Mutating a nanobody against a fungal glutaredoxin

Target, a fungal glutaredoxin: MFRPHMMLRSGLAGARRMLSTEMKSALDSAVSSAPVVLFMKGTPEQPQCGFSRNTIQILGYQGVDPKKFAAYNVLEDPELRNGIKEYSSWPTIPQLYINKEFIGGHDIVVSMSESGELADLLEKEDVLVEE

Starting nanobody, numbered sequentially: QVQLVESGGGLVQAGGSLRLSCAASRSDVVIPVMGWYRQAPGKQRELVADIRMNGRINYADSVKGRFTIARDNAKNTAYLQMNSLKPEDTAVYYCNAYIFVARGEELWGQGTQVTVSS

Computed backbone of the complex, before any changes:
């Protein structure tokens, strides 16, 4: 005789997303993979949204050294896309990291660029193409 | 794949002028820095000039006041105007760029011979 199955916990588990230890470790490795790391929609040579395109253009205008840069295309990996948002506690893409520190999304990068704060940070962190 | 297409070299008498061009094969990639290096026989490759997307320029001391670098960001093309040329400017000139792409972060052109006769 089959006992009634407890459905409550399976429904609750399916409704929530949590960073696993494995996902946290993978994201730690990704943000450490270069001094400048961008989680974006698309790739640097083929951005797939205007915010991602504008962010990479700002980094280029500021003179970020491509040898010190890595990009992660969140459209190729839904677990990455959802995971990095939880990792940073930031709801949007793109997301910029410099020397493992979360800097912000598109609007923050634009604001910092306009104020000169981004240029100062990039110089301080030694991530610009050398003179 | 992005390539740098060079033009404009040749033979010129001392005191003359040449204009070099370097165009990236795609205008839709981000190129923080474009410029030229040169290499004379028996010497190491040395920076001549470079220019950033924001317009900031570096020149080697040996070419300041004689050479002018410019770029068109919309075309991803750089230009080197070389005036008051000297025999010492004789070299192969290589376009160089730092670019954001999936393959390689630094690109080199094939080189353009510049020969300045006495």
């Amino acid at each position: 005789m089959f006992r009634p199955h407890m459905m409550l916990r399976s429904g609750l588990a399916g409704a929530r997303r949590m960073l696993s230890t494995e996902m946290k470790s993978a994201l730690d490795s990704a943000v450490s993979s270069a001094p400048v790391v961008l989680f974006m929609k698309g790739t640097p040579e083929q951005p797939q949204c205007g915010f991602s395109r504008n962010t990479i253009q700002i980094l280029g205008y500021q003179g970020v050294d491509p040898k010190k840069f890595a990009a992660y295309n969140v459209l190729e990996d839904p677990e990455l896309r959802n995971g990095i948002k939880e990792y940073s506690s930031w709801p949007t893409i793109p997301q910029l990291y410099i020397n493992k520190e979360f800097i912000g999304g598109h609007d923050i990068v634009v604001s910092m660029s306009e104020s000169g704060e981004l240029a100062d940070l990039l110089e301080k962190e030694d991530v610009l193409v050398e003179e | 794949q992005v390539q740098l297409v060079e033009s404009g070299g040749g033979l010129v008498q001392a005191g003359g002028s040449l204009r070099l061009s370097c165009a990236a094969s795609r205008s839709d990639v981000v190129i923080p820095v474009m410029g030229w290096y040169r290499q004379a026989p028996g010497k190491q490759r040395e920076l001549v000039a470079d220019i950033r997307m924001n317009g900031r320029i570096n020149y080697a001391d040996s070419v300041k006041g004689r050479f002018t670098i410019a770029r068109d960001n919309a075309k991803n093309t750089a230009y080197l105007q070389m005036n008051s040329l000297k025999p010492e400017d004789t070299a192969v000139y290589y376009c160089n760029a730092y670019i954001f792409v999936a393959r390689g972060e630094e690109l080199w052109g094939q080189g353009t011979q510049v020969t300045v006769s006495s």

Every structure and binding outcome here is computed, not measured.

1. Would the Pro32Leu, Tyr98Asn, Glu105Trp design bind better or worse than the parent sequence, here the starting nanobody? Prediction: Far worse. No reliable pose emerges. In the parent, Pro32 in CDR1 and Tyr98 in CDR3 both rest on target Pro66, which Glu105 grazes, so the mutations may jointly disrupt that patch.

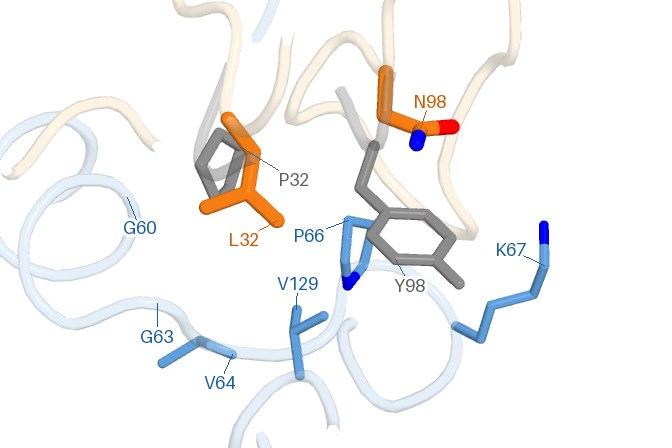
Pro32Leu and Tyr98Asn near target Gly60, Pro66 and Lys67, with old side chains gray, new ones orange and target residues blue. These views use one predicted model apiece and draw its polar contacts as dashes; the text follows the consensus of the predictions, so the two can differ.

2. Do Arg56Pro, Phe100Ile and Val101Pro help or hurt? Prediction: They hurt badly, leaving the pose uncertain. Arg56 in CDR2 loses the charge that pairs with target Glu131, and Phe100 loses the ring that fills a largely hydrophobic pocket lined by target Ile56, Leu59, Gly60, Val64, Pro66 and Phe69. The prolines may also strain both loops.

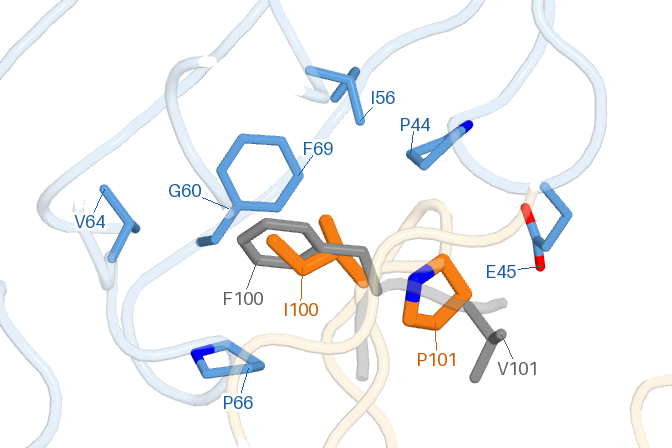
Phe100Ile and Val101Pro near target Glu45, Ile56 and Phe69.

3. Is it true that Val33Ile and Arg56Ala leave binding unaffected? Prediction: No, binding drops. Ile33 in CDR1 still meets target Val129, as valine does, but Ala56 cannot reach target Glu131. The missing salt bridge is the likelier cause, though neither mutation is tested alone.

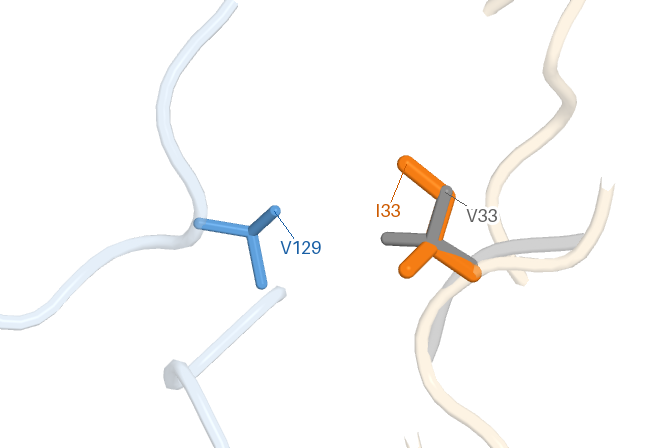
Val33Ile beside target Val129.

4. Is there any binding penalty from Arg56Ala and Val101Pro? Prediction: Yes, a large one, with no dependable pose. Arg56Ala does less damage in design 3, which suggests that proline is a poor substitute where Val101 leans on target Glu45.

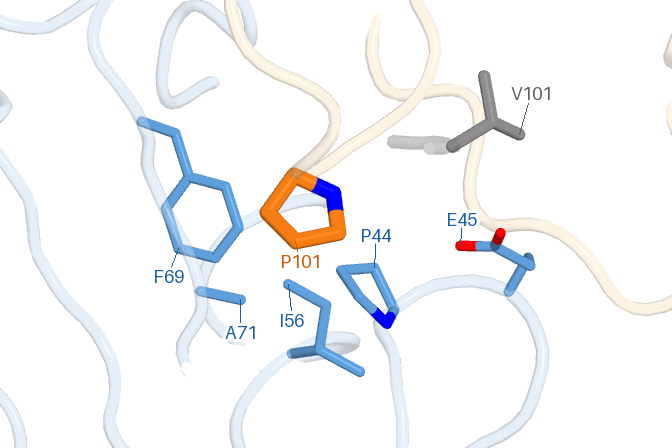
Val101Pro, laid onto the parent's pose, near target Pro44 and Glu45.

5. Would the Val29Met, Pro32Tyr, Arg56Gln design bind the target better or worse than the parent sequence? Prediction: Far worse. The model cannot place this nanobody with confidence. Larger side chains replace Val29, against target Glu45, and Pro32, against target Gly60 and Pro66, while position 56 loses its charge. Any of these could contribute.

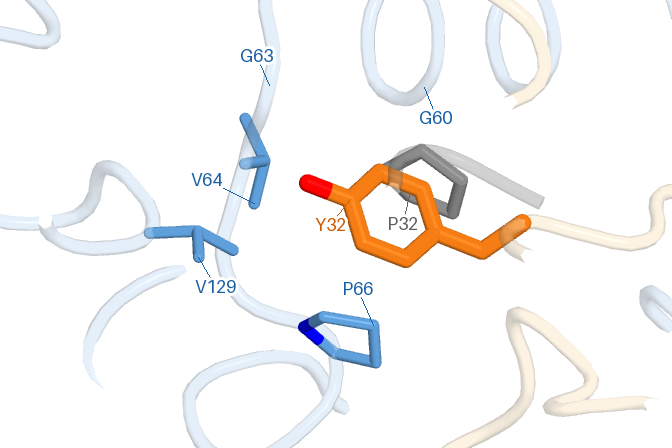
Pro32Tyr near target Gly60 and Pro66.

6. Do Arg26Tyr and Arg56Lys help or hurt? Prediction: They help. Tyr26 in CDR1 gives up arginine's hydrogen bond to the target Glu45 backbone, and Lys56, though still positive, only brushes target Glu131. The gain may instead come from a new backbone hydrogen bond between binder Gly104 and target Phe69. This design becomes the parent sequence.

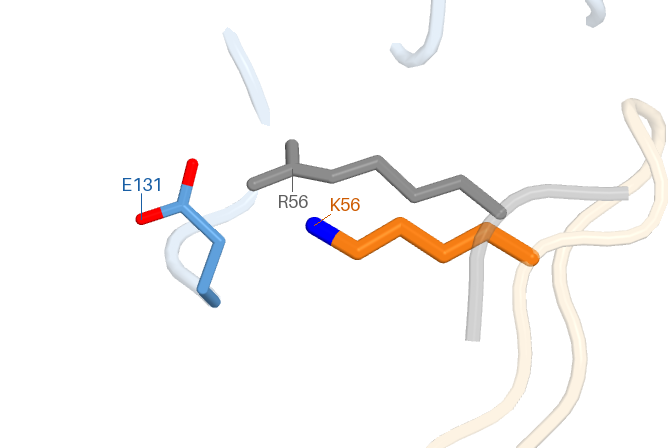
Arg56Lys beside target Glu131.

7. Is binding unaffected by Phe100Leu and Gly104Thr? Prediction: No, it drops. Leu100 stays in the pocket but no longer reaches target Gly60 or Val64. Thr104 loses the bond to target Phe69, and binder Ala102 and Arg103 let go of target Ala71 and Ala70. New contacts from binder Tyr26 and Glu105 apparently do not compensate.

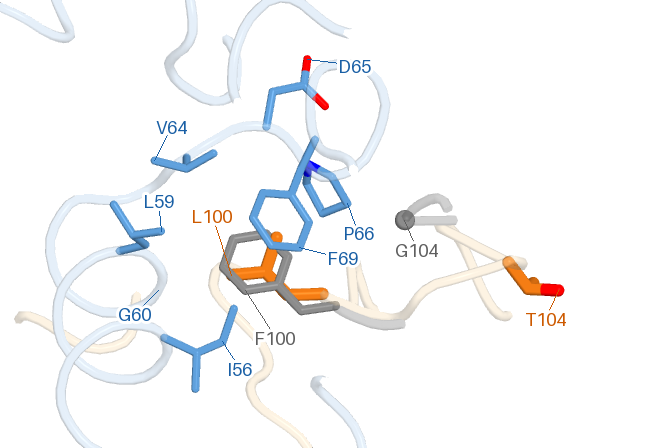
Phe100Leu and Gly104Thr near target Ile56, Val64 and Phe69.

8. Do Phe100Tyr and Glu105Ala carry a binding penalty? Prediction: None, and no bonus either. Tyr100 keeps the ring's contacts and adds hydrogen bonds to the backbone of target Leu59 and Val64. Ala105 loses a faint touch on target Pro66, and binder Pro32 leaves target Gly60, so gains and losses may cancel. The parent sequence stays.

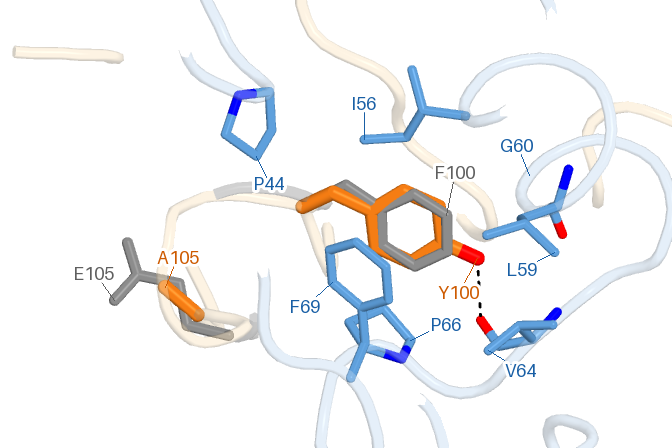
Phe100Tyr and Glu105Ala near target Leu59, Val64 and Pro66.

9. Would the Arg52Lys, Glu106Leu design bind better or worse? Prediction: Far worse. Arg52 in CDR2 hydrogen-bonds to the backbone of target Val129 and Glu130, whereas Lys52 merely rests against Val129. Arginine's longer reach and multiple donors probably matter here, although Leu106 also gives up a light contact with target Lys67.

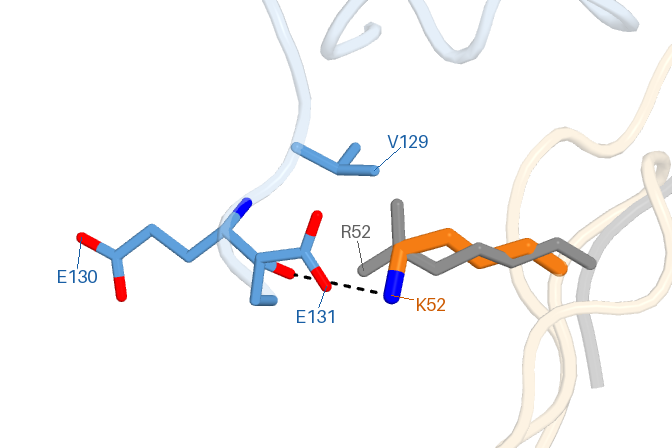
Arg52Lys near target Val129, Glu130 and Glu131.

10. Do Tyr26Phe, Pro32Trp and Asn54Arg help or hurt? Prediction: They hurt greatly, and no convincing pose remains. Tyr26 has no steady contact to lose, but Pro32 lies against target Gly60 and Pro66, and Asn54 against target Tyr61. A third bulky replacement at 32 hints at limited room, though each comes with other mutations.

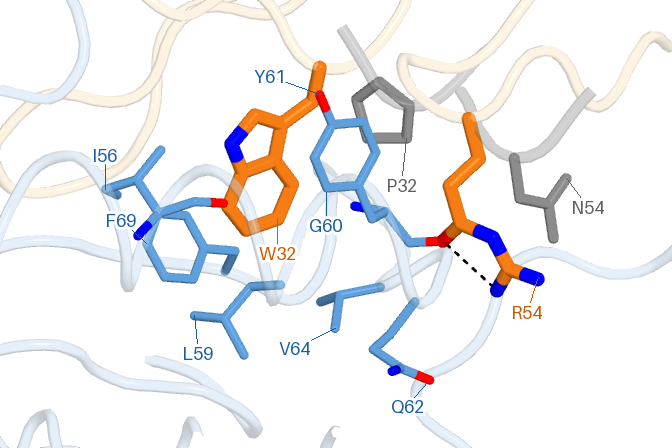
Pro32Trp and Asn54Arg near target Gly60 and Tyr61.

11. Is it true that Met53Tyr and Gly104Trp make no difference to binding? Prediction: No, binding falls sharply and the pose is unresolved. Flexible Met53 in CDR2 fits against target Gly60 and Tyr61, while Gly104 brings its backbone up to target Phe69. A large ring could crowd either site.

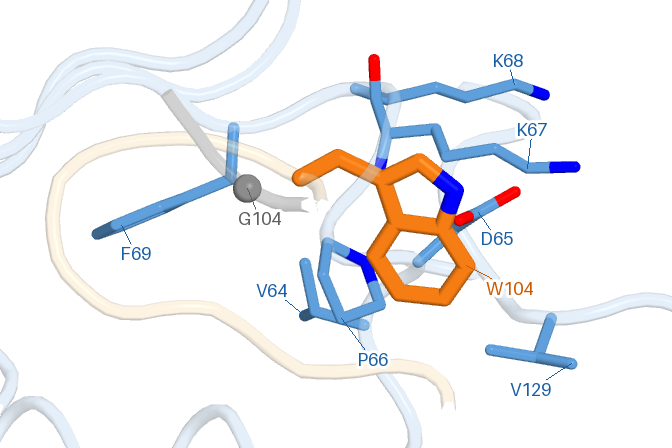
Gly104Trp, laid onto the parent's pose, near target Lys67, Lys68 and Phe69.

12. Is there a binding penalty from Tyr26Arg and Tyr98His? Prediction: Yes. Arg26 regains its bond to the target Glu45 backbone, but the smaller His98 keeps only target Pro66 and loses Lys67. Binder Arg103 and Gly104 also release target Ala70 and Phe69.

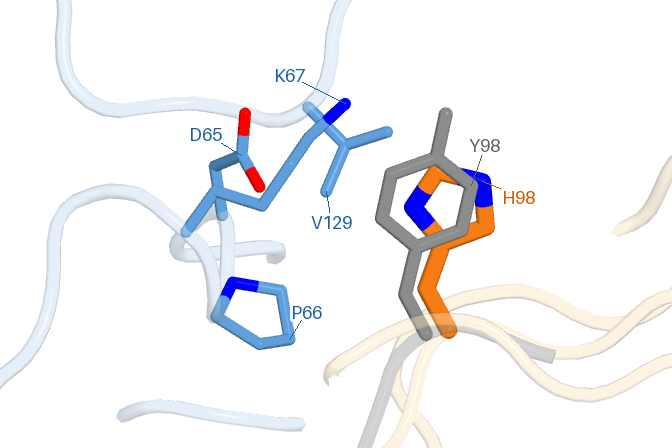
Tyr98His near target Pro66 and Lys67.

13. Would the Val33Thr, Glu105Lys design bind better or worse than the parent sequence? Prediction: Far worse. The more polar Thr33 scarcely meets target Val129, and Lys105 grazes target Pro66 just as glutamate does. Weaker hydrophobic packing or a new positive charge near target Lys67 may contribute, but the contacts change too little to explain so large a drop.

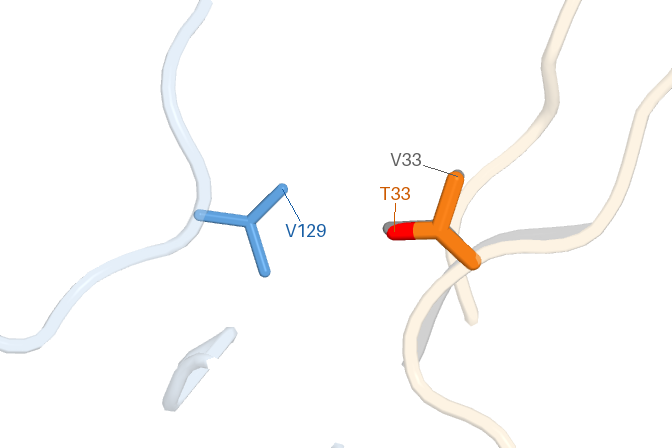
Val33Thr beside target Val129.

14. Do Tyr98His and Phe100Leu help or hurt? Prediction: Neither, so the parent sequence stays. His98 loses target Lys67, Leu100 loses target Gly60 and Val64, and binder Gly104 loses its bond to target Phe69. The contacts do not explain this tolerance, which shifts suspicion toward Gly104Thr in design 7 and Tyr26Arg in design 12.

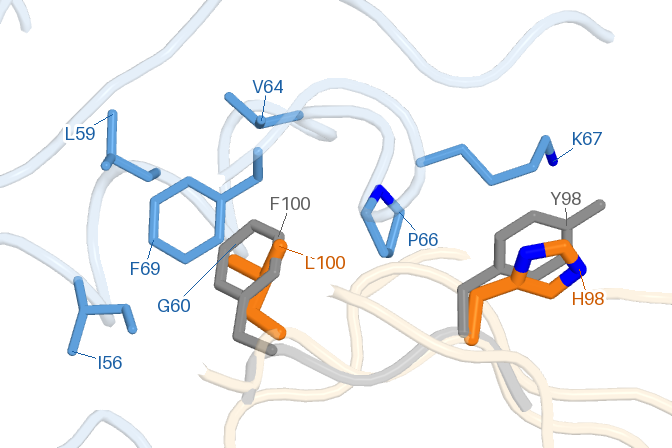
Phe100Leu and Tyr98His near target Ile56, Pro66 and Lys67.

15. Do Ile99Val, Phe100Tyr and Val101Leu leave binding unaffected? Prediction: No, binding rises. Tyr100 again bonds to the backbone of target Leu59 and Val64, Leu101 takes over the packing on target Glu45, and Val99, like isoleucine, skims target Pro66. Since design 8 gains nothing with Tyr100, the credit belongs to the combination. All three mutations enter the parent sequence.

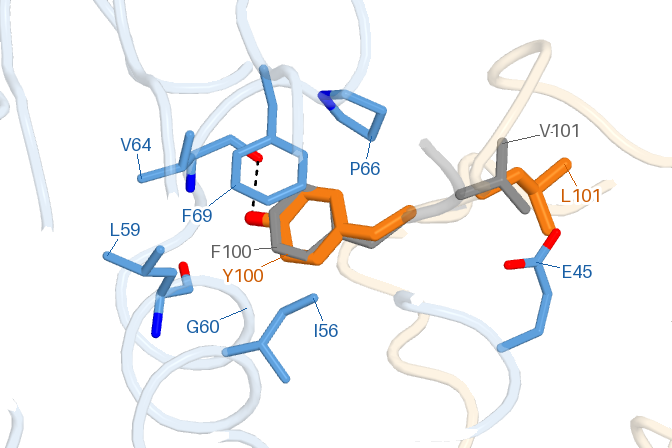
Phe100Tyr and Val101Leu near target Glu45, Leu59 and Val64.

16. Is there any binding penalty from Tyr98Lys and Ala102Ser? Prediction: None; they bring a bonus. Lys98 lies against target Pro66 as the tyrosine does, presumably through its hydrocarbon stem. Ser102 keeps alanine's backbone hydrogen bond to target Glu45 and adds another through its hydroxyl, a plausible source of the gain. Both mutations are carried forward.

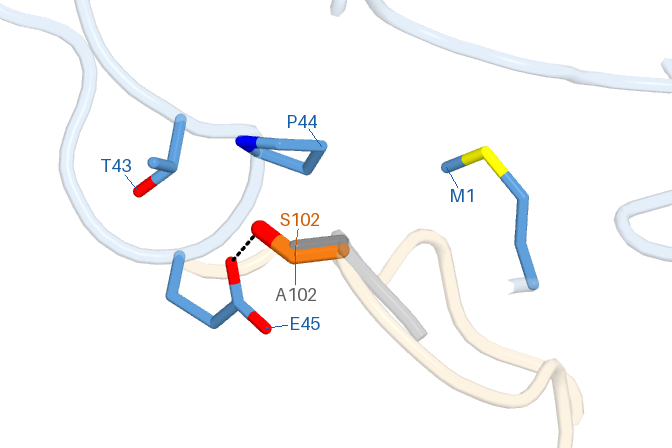
Ala102Ser near target Thr43, Pro44 and Glu45.

17. Would the Tyr100Gln, Arg103Lys design bind better or worse? Prediction: Far worse, with no trustworthy pose. Arg103 only grazes target Glu45, whereas Tyr100 supplies both pocket packing and hydrogen bonds. Putting polar, flexible glutamine in that hydrophobic site is the likelier problem.

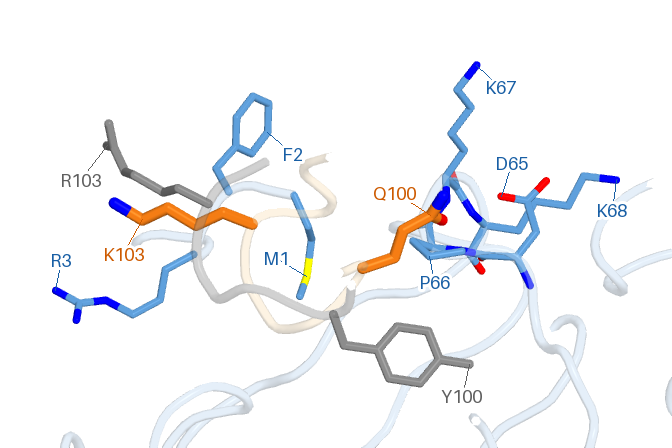
Tyr100Gln and Arg103Lys, laid onto the parent's pose, with target Asp65, Pro66 and Lys67.

Design 16 is the best overall, with a confidently modelled interface and far better predicted binding than the start. It carries Arg26Tyr, Arg56Lys, Tyr98Lys, Ile99Val, Phe100Tyr, Val101Leu and Ala102Ser.

Final sequence: QVQLVESGGGLVQAGGSLRLSCAASYSDVVIPVMGWYRQAPGKQRELVADIRMNGKINYADSVKGRFTIARDNAKNTAYLQMNSLKPEDTAVYYCNAKVYLSRGEELWGQGTQVTVSS

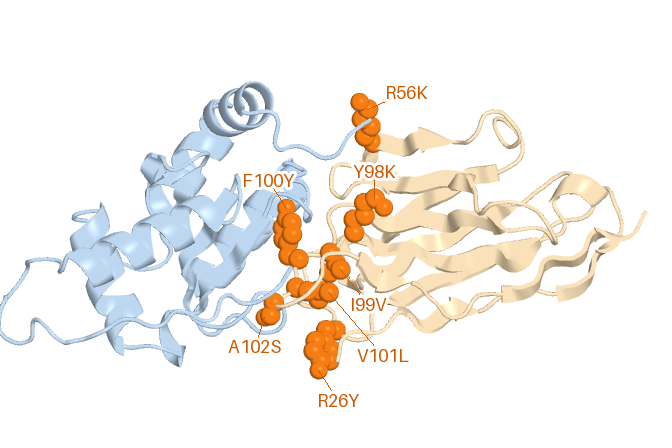
The final complex, with the target pale blue, the binder pale orange and side chains that differ from the start as orange spheres.

For this target, the predictions favor a hydrophobic anchor at binder position 100, set among target Ile56, Leu59, Val64, Pro66 and Phe69. Tyrosine fills the pocket and bonds to its backbone, while phenylalanine, and in one combination leucine, also serve. Next to it, they favor an aliphatic residue at 101 and a small hydrogen-bond donor at 102, both facing target Glu45. Position 98 can cover target Pro66 without being aromatic.

At the target's C-terminal end, they favor hydrophobic Val33 against Val129, Arg52 for the Glu130 backbone, and a positive residue at 56 for Glu131. Pro32, Met53 and Asn54 are best kept against target Pro66, Gly60 and Tyr61.

They disfavor bulk at binder positions 32, 53 and 104, proline at 101, polar replacements at 33, glutamine at 100, lysine at 52 and loss of charge at 56. Each warning is an inference from mutations made in combination.